Nanobody variants against a RelE/ParE family toxin

The target is a type II toxin-antitoxin system RelE/ParE family toxin from a Bacteroidota bacterium.

Target sequence: MAGIKDIIWTDKSKNDLKNIYEFISYTVNEKKVFDTISKIIEKVEILYKTPKAGQREPKFEELKKEYRRLIEQHCKIVYHIMEDPVYINRVFDSRQNPGKLTIK

Starting nanobody, numbered sequentially along the chain: QVQLVESGGGLVQAGGSLRLSCAASGSPLFLLTMGWYRQAPGKQREVVATSSLGGHTKYADSVKGRFTISRDNDKNTVDLQMNNLKPEDTADYYCRAELLIPIGPDDDYWGQGTQVTVSS

Computed backbone of the complex, before any changes:
């Protein structure tokens, strides 16, 4: 697959990042928050050249889309691939809530 | 709030160069995409160049090889070096920034614009 032109963060994934930001800001410091979020973004940016870098995420295969995941430290980044672009669906921090994942 | 302030526009002869600069201020936690758009008289606003937070750049076909976008994440600035300018590059140029972590209902911000005029 040739590289993709666009990566779209869904409203849900942006809200996930907001929740991670707020949680870490309350418990640690702003430098740690910045580092954590920056590493997540850097991991996602790999998808411009290698959109299939993440492992398949069969948990959502019933939705008839190619869902994959990337792991950055304690965070799971769930995304799916259309023809172009790639959509970042969710960012889960395993330390906050290990409960059931949903796309919606 | 995020405020975007553009500078560097002006009048230049064809074949010349200009450098546009955009600085973001206020409370910009993470600016995902920053970029430059332009609108010529009687036309729709079009994308010129964008830079992702991680340094991925995109250019309109009409400016590839002539324009270079650069971004400084520490200063929250994005610059557009415009070389070999042509009369068809004449337009109002607008800085745009998209927030990754929304502060309110909006995650998309625009500057007021800077005019570029390229004379033959």

Every structure and binding outcome here comes from computation, not from experiment.

1. What does Ile101Leu do in the nanobody's CDR3? Predicted binding stays about the same. Isoleucine rests against the target's Lys18 and Tyr21, and leucine keeps both while also reaching Leu17 and Ile37. Elsewhere, gains come with losses, including the salt bridge from the binder's Glu98 to the target's Lys14. Either hydrophobic side chain seems to suit this spot, and the starting design remains the parent.

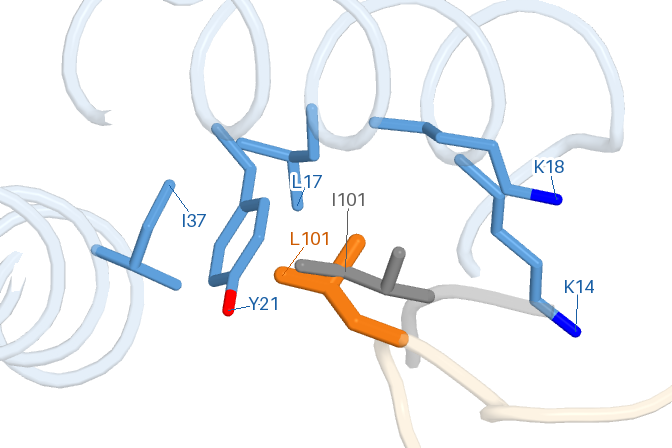
Ile101Leu beside the target's Leu17, Lys18, Tyr21 and Ile37, with the old side chain in gray, the new one in orange and target residues in blue. Dashes in these pictures mark polar contacts in a single prediction; the text counts only contacts that most of the models share.

2. How does CDR2 respond to Ser52Arg, Gly54Ser, His56Arg and Lys58Asn? Predicted affinity hardly moves, though the pose shifts. Arg52 gives up serine's hydrogen bond to the target's Glu45 and takes over the salt bridge to its Asp6 from the binder's Lys58. Arg56 also lies against Asp6, while Ser54 hydrogen-bonds to the target's Tyr48. This looks like an even exchange of contacts, and the parent is kept.

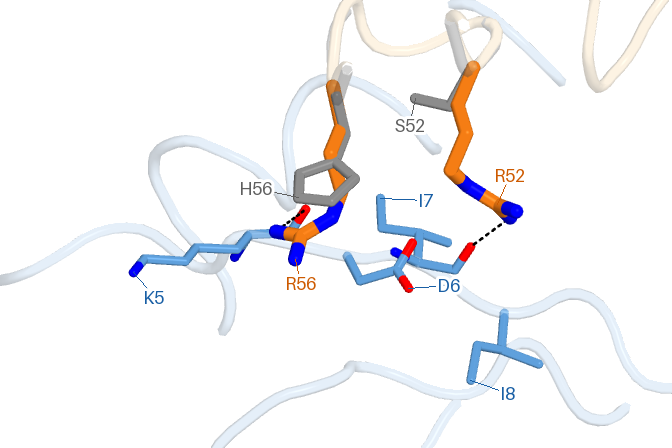
His56Arg and Ser52Arg near the target's Lys5, Asp6, Ile7 and Ile8, with the old binder laid onto the new pose.

3. What comes of Leu29Phe in CDR1? The variant performs on a par with the parent in silico. The ring leans on the target's Tyr21, as leucine did. The binder's Phe30 also meets Tyr21, but its Leu32 leaves the target's Trp9. The mutation is not adopted here.

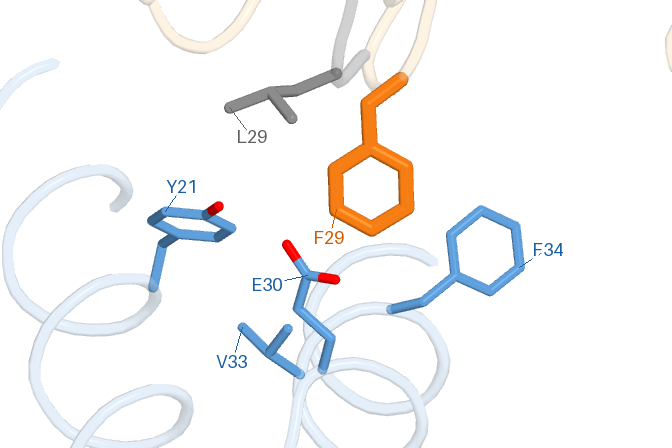
Leu29Phe with the target's Tyr21, Val33 and Phe34.

4. What happens when Ser52Phe and His56Tyr in CDR2 join Leu99Phe and Leu100Lys in CDR3? Predicted binding is far weaker, and no reliable pose emerges. In the parent, Leu100 sits against the target's hydrophobic Trp9, Leu17 and Ile41, probably a poor place for a charge. Phenylalanine also cannot make Ser52's hydrogen bond to the target's Glu45. Any of the four mutations could contribute, and all are dropped.

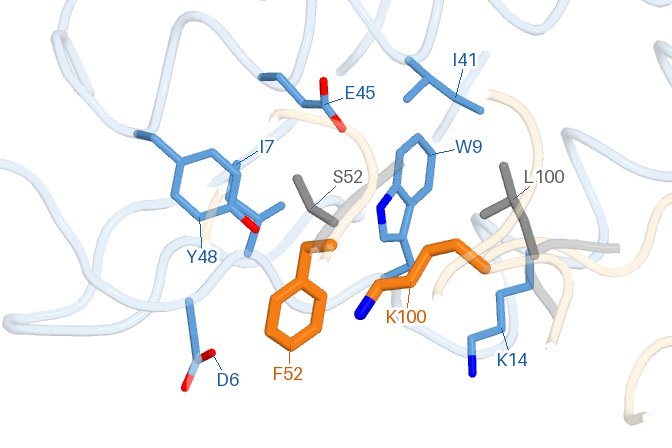
Leu100Lys and Ser52Phe with the target's Trp9, Ile41, Glu45 and Tyr48.

5. How does the CDR1 mutation Leu29Asp fare? Predicted affinity is essentially unchanged. Aspartate hydrogen-bonds to the target's Tyr21, where leucine simply packed against it. Tyrosine offers both a ring and a hydroxyl, which may be why either chemistry is tolerated. Leucine stays.

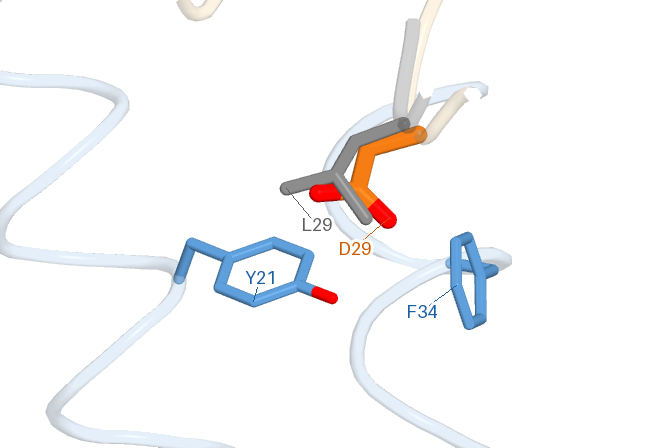
Leu29Asp near the target's Tyr21 and Phe34.

6. What about Leu29Val in CDR1 with Leu100Asp, Ile101Val and Pro102Glu in CDR3? The variant badly underperforms in silico and cannot be placed on the target with confidence. Aspartate puts a charge where Leu100 met the target's Trp9, Leu17 and Ile41, and valine shortens the side chain that reached its Lys18 and Tyr21. Losing hydrophobic contact is a plausible cause, but no mutation is tested alone. The parent stands.

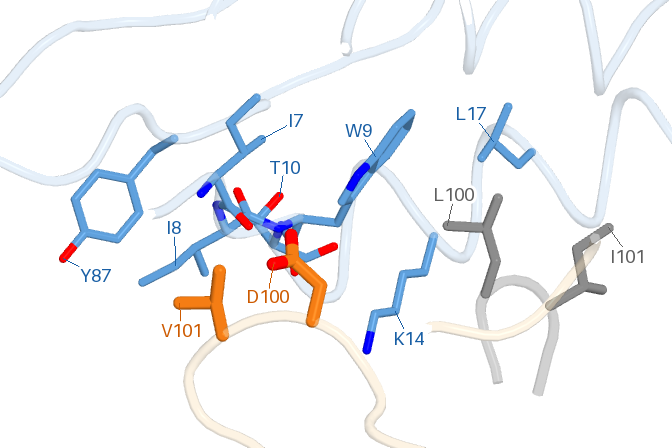
Leu100Asp and Ile101Val near the target's Trp9, Lys14 and Leu17, with the variant laid onto the earlier design's pose.

7. What is the effect of Leu99Pro in CDR3? Predicted binding holds level. Both leucine and proline only graze the target's Lys14, so this side chain appears to add little to the interface. The salt bridge from the binder's Asp107 to Lys14 disappears without evident cost. The mutation is not kept.

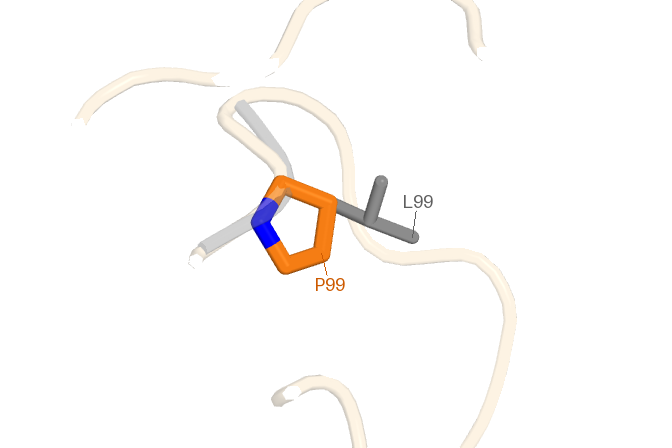
Leu99Pro, with no target residue close enough to be drawn.

8. What does Gly54Thr do in CDR2? Predicted affinity rises. Glycine only brushes the target's Glu45, whereas threonine packs against Glu42 and Glu45 and hydrogen-bonds to Glu45 through both side chain and backbone. The backbone of the binder's Leu53 now bonds to Glu45 too. Hydroxyl and amide groups are natural partners for a carboxylate, which likely explains the gain. This variant becomes the parent.

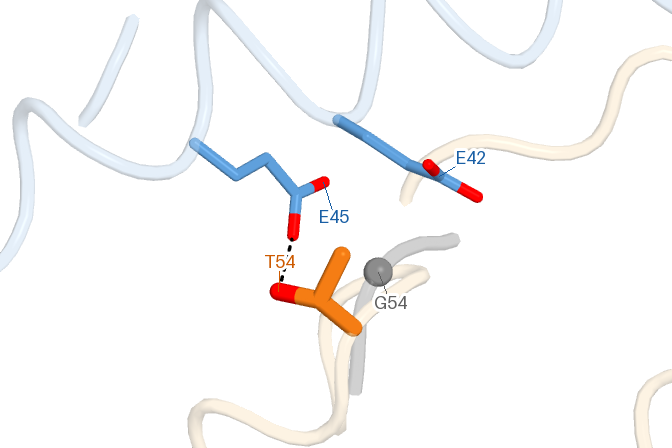
Gly54Thr with the target's Glu42 and Glu45.

9. How do Leu29Phe, Leu53Asp, Leu100Phe and Ile101Leu, spread over all three CDRs, work together? Predicted binding is much weaker, with no dependable pose. The mutations at 29 and 101 were each neutral in the starting design, so suspicion falls on the other two. Asp53 replaces a leucine lying on the target's Ile41 and brings negative charge near its Glu45, while Phe100 may fit Leu100's hydrophobic site poorly. None is carried forward.

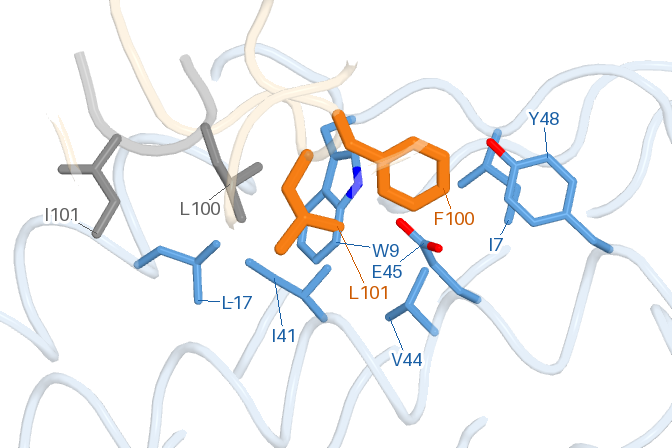
Ile101Leu and Leu100Phe near the target's Trp9, Leu17 and Ile41, with the variant laid onto the earlier design's pose.

10. What follows from Leu31Tyr in CDR1, Leu53Pro in CDR2, and Glu98Asp and Leu99Asn in CDR3? The variant outperforms the parent in silico. Leu31 had no consistent contact, but tyrosine settles against the target's Tyr21, Phe34 and Ile37, and the binder's Phe30 trades Tyr21 and Ile37 for Ser38 and Glu42. Pro53 stays on the target's Ile41 but, lacking an amide hydrogen, loses the backbone bond to Glu45. Asp98 keeps the salt bridge to the target's Lys14, which Asn99 only skims. The new aromatic packing is an appealing explanation, though the credit cannot be divided. All four mutations pass into the new parent.

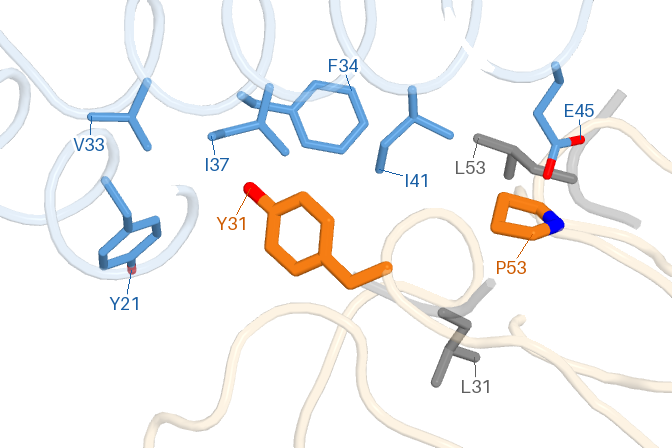
Leu53Pro and Leu31Tyr with the target's Tyr21, Phe34, Ile37, Ile41 and Glu45.

11. What does Ser52Gly mean for CDR2? Predicted affinity falls sharply. Serine hydrogen-bonds to the target's Glu45 and touches Tyr48, and glycine does neither. The binder's Thr54 also loses its backbone bond to Glu45, suggesting that serine helps position the loop in this pose. Serine is retained.

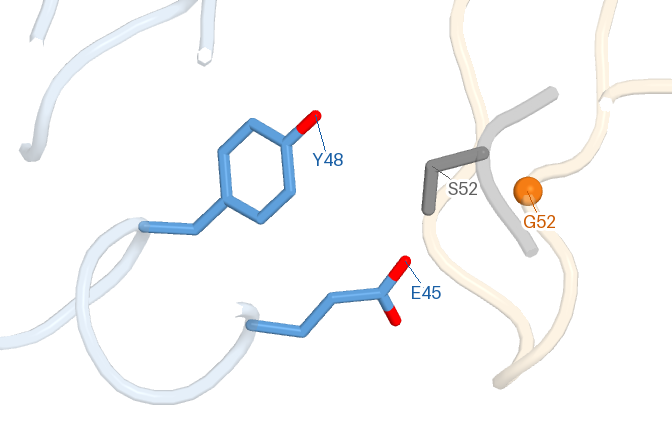
Ser52Gly with the target's Glu45 and Tyr48.

12. How does the nanobody take Phe30Tyr, Tyr31Gly, Thr54Asn and Pro102Gly, across its three CDRs? It underperforms by a wide margin in silico, and its pose becomes uncertain. Gly31 removes the ring that covered the target's Tyr21, Phe34 and Ile37. The other mutations alter side chains that met its Ile41, Glu45 and Lys14, and two new glycines may loosen the loops. The causes cannot be separated, and the parent is unchanged.

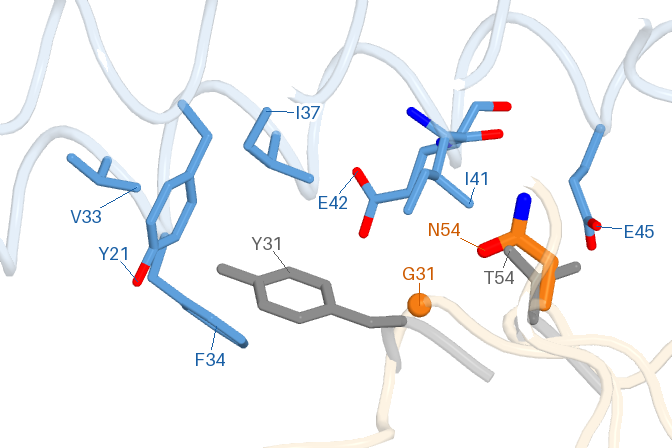
Thr54Asn and Tyr31Gly near the target's Tyr21, Phe34, Glu42 and Glu45, with the variant laid onto the earlier design's pose.

13. What does Leu29Phe do in CDR1 of the current parent? Predicted binding is stronger. Neither side chain makes steady contact with the target, so direct contacts do not explain the gain. In CDR3, Leu100 picks up the target's Lys14 and Leu17 and Ile101 also reaches Leu17, while Asp98 and Pro102 let go of Lys14. The effect may be indirect, and it seems to depend on context, since this mutation was neutral in the starting design. Phe29 is carried forward.

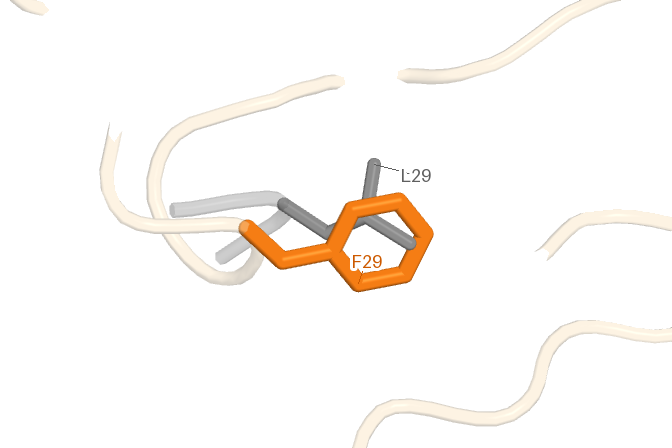
Leu29Phe, with no target residue near enough to be drawn.

14. What results from Phe30Leu and Tyr31Trp in CDR1, Ser52Arg in CDR2 and Leu100Val in CDR3? Predicted affinity falls steeply. Trp31 keeps tyrosine's partners and adds the target's Ser38 and Ile41, and Arg52 forms a salt bridge with its Glu45. However, Leu30 scarcely reaches Phe34 and Ile41 on the target, and Val100 holds only Ile41, losing Trp9, Lys14 and Leu17. The binder's Pro53 and Thr54 lose contacts too. These losses probably outweigh the additions, and the set is discarded.

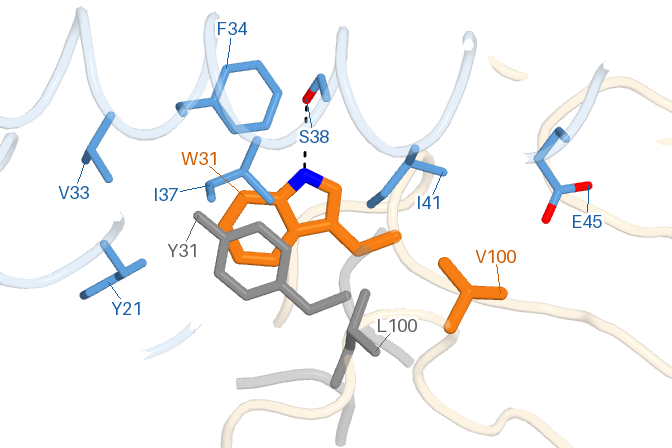
Tyr31Trp and Leu100Val with the target's Tyr21, Phe34, Ile37, Ser38 and Ile41.

15. How does Asp107Ser in CDR3 play out? Predicted binding is much as before. Serine gives up the salt bridge to the target's Lys14, and the binder's Tyr31 slips off the target's Tyr21. The ion pair appears dispensable, perhaps because water competes for both charges. The parent keeps its aspartate.

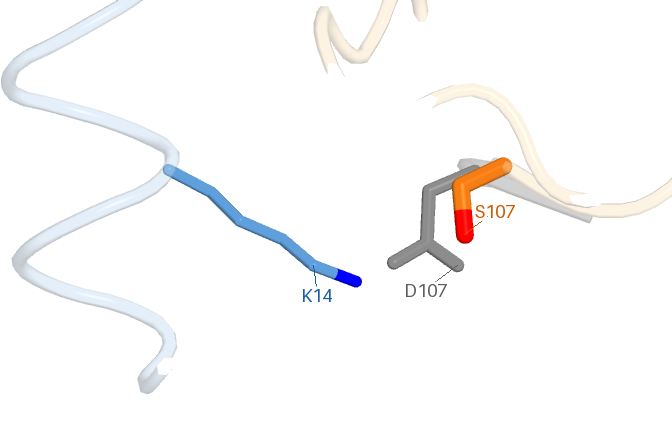
Asp107Ser beside the target's Lys14.

16. What does Thr54Ala change in CDR2? Predicted binding is weaker. Alanine still touches the target's Glu45 and keeps the backbone hydrogen bond, but loses the side-chain bond and the contact with Glu42. Threonine's advantage therefore seems to go beyond simply replacing glycine, and it stays.

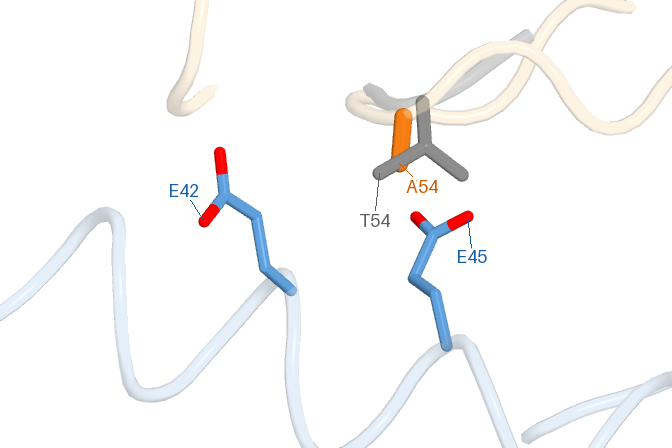
Thr54Ala with the target's Glu42 and Glu45.

17. What happens with Ile103Asp in CDR3? The variant ties with the parent in silico. Neither residue has a lasting contact with the target, which probably explains why so large a chemical change passes unnoticed. It is not adopted.

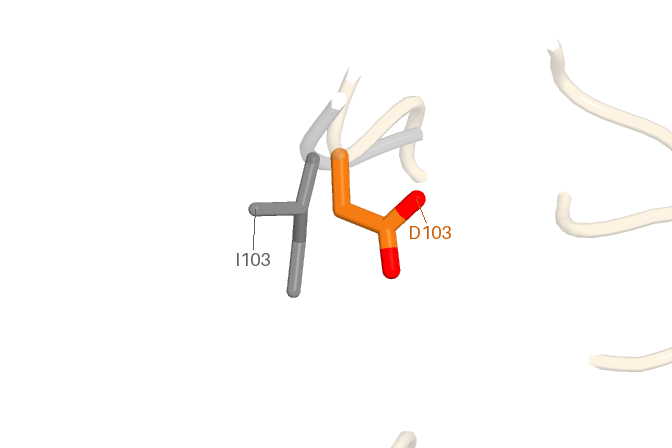
Ile103Asp, with no target residue close enough to be drawn.

18. What does the added hydroxyl of Phe30Tyr do in CDR1? Predicted affinity falls. Tyrosine keeps the contacts with the target's Phe34, Ser38, Ile41 and Glu42 and adds a hydrogen bond to Glu42, while the binder's Asp98 regains its salt bridge to the target's Lys14. The contacts do not account for the decline, though partly burying a hydroxyl may carry a cost. Phenylalanine remains.

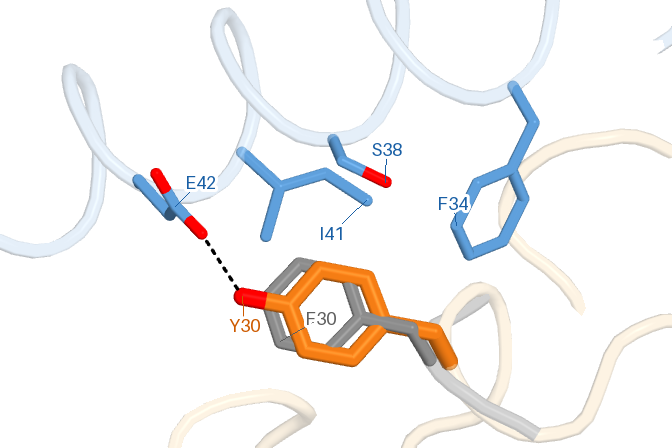
Phe30Tyr with the target's Phe34, Ser38, Ile41 and Glu42.

19. What is the result of Tyr31Lys in CDR1? Predicted binding is far weaker. Tyrosine covers the target's Tyr21, Phe34 and Ile37, whereas lysine finds no stable partner, and the binder's Phe30 comes away from the target's Ile41 and Glu42. A flexible, charged side chain seems ill suited to this hydrophobic patch, so tyrosine is kept.

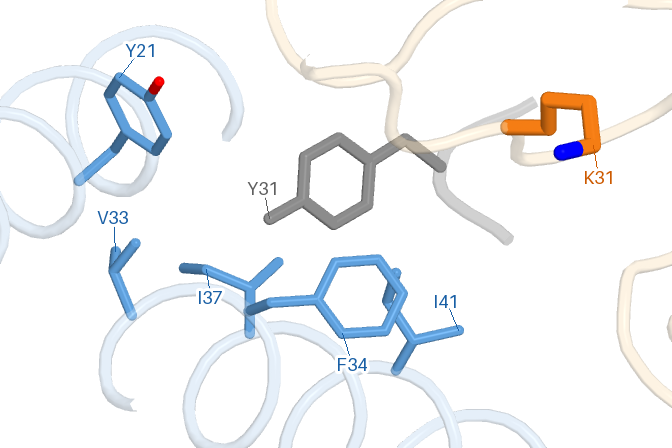
Tyr31Lys with the target's Tyr21, Phe34, Ile37 and Ile41.

The best design overall is variant 13, carrying Leu29Phe, Leu31Tyr, Leu53Pro, Gly54Thr, Glu98Asp and Leu99Asn. It far outperforms the starting design in silico, though its interface is predicted with only moderate confidence.

Final sequence: QVQLVESGGGLVQAGGSLRLSCAASGSPFFYLTMGWYRQAPGKQREVVATSSPTGHTKYADSVKGRFTISRDNDKNTVDLQMNNLKPEDTADYYCRADNLIPIGPDDDYWGQGTQVTVSS

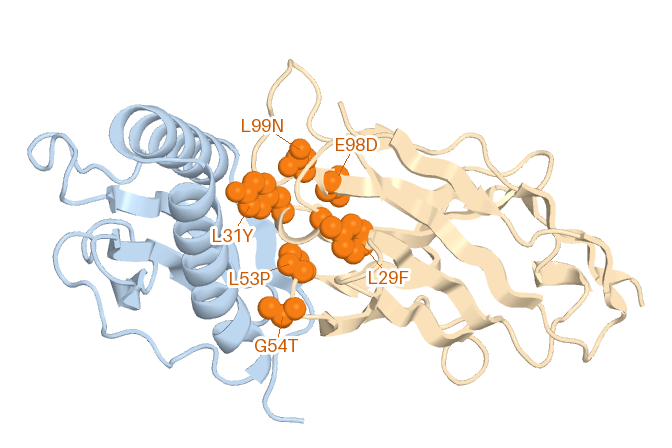
The whole final complex, with the target in pale blue, the binder in pale orange and the side chains that differ from the start as orange spheres.

The predictions favor a binder that covers the target's hydrophobic surface. Phenylalanine at binder position 30 lies on the target's Phe34 and Ile41, and tyrosine at 31 on its Tyr21, Phe34 and Ile37. Leucine at 100 spans the target's Trp9, Leu17 and Ile41, with isoleucine at 101 and proline at 53 extending the cover. The predictions also favor small hydroxyl-bearing side chains, Ser52 and Thr54, facing the target's Glu45. Phe29 helps in the later background without a direct contact, while position 103 and the salt bridge from Asp107 seem to matter little.

They argue against lysine at binder position 31, tyrosine at 30, and trimming 52 to glycine or 54 to alanine. Replacing Leu100 also looks risky: every variant that does so has far weaker predicted binding, although each carries other mutations too.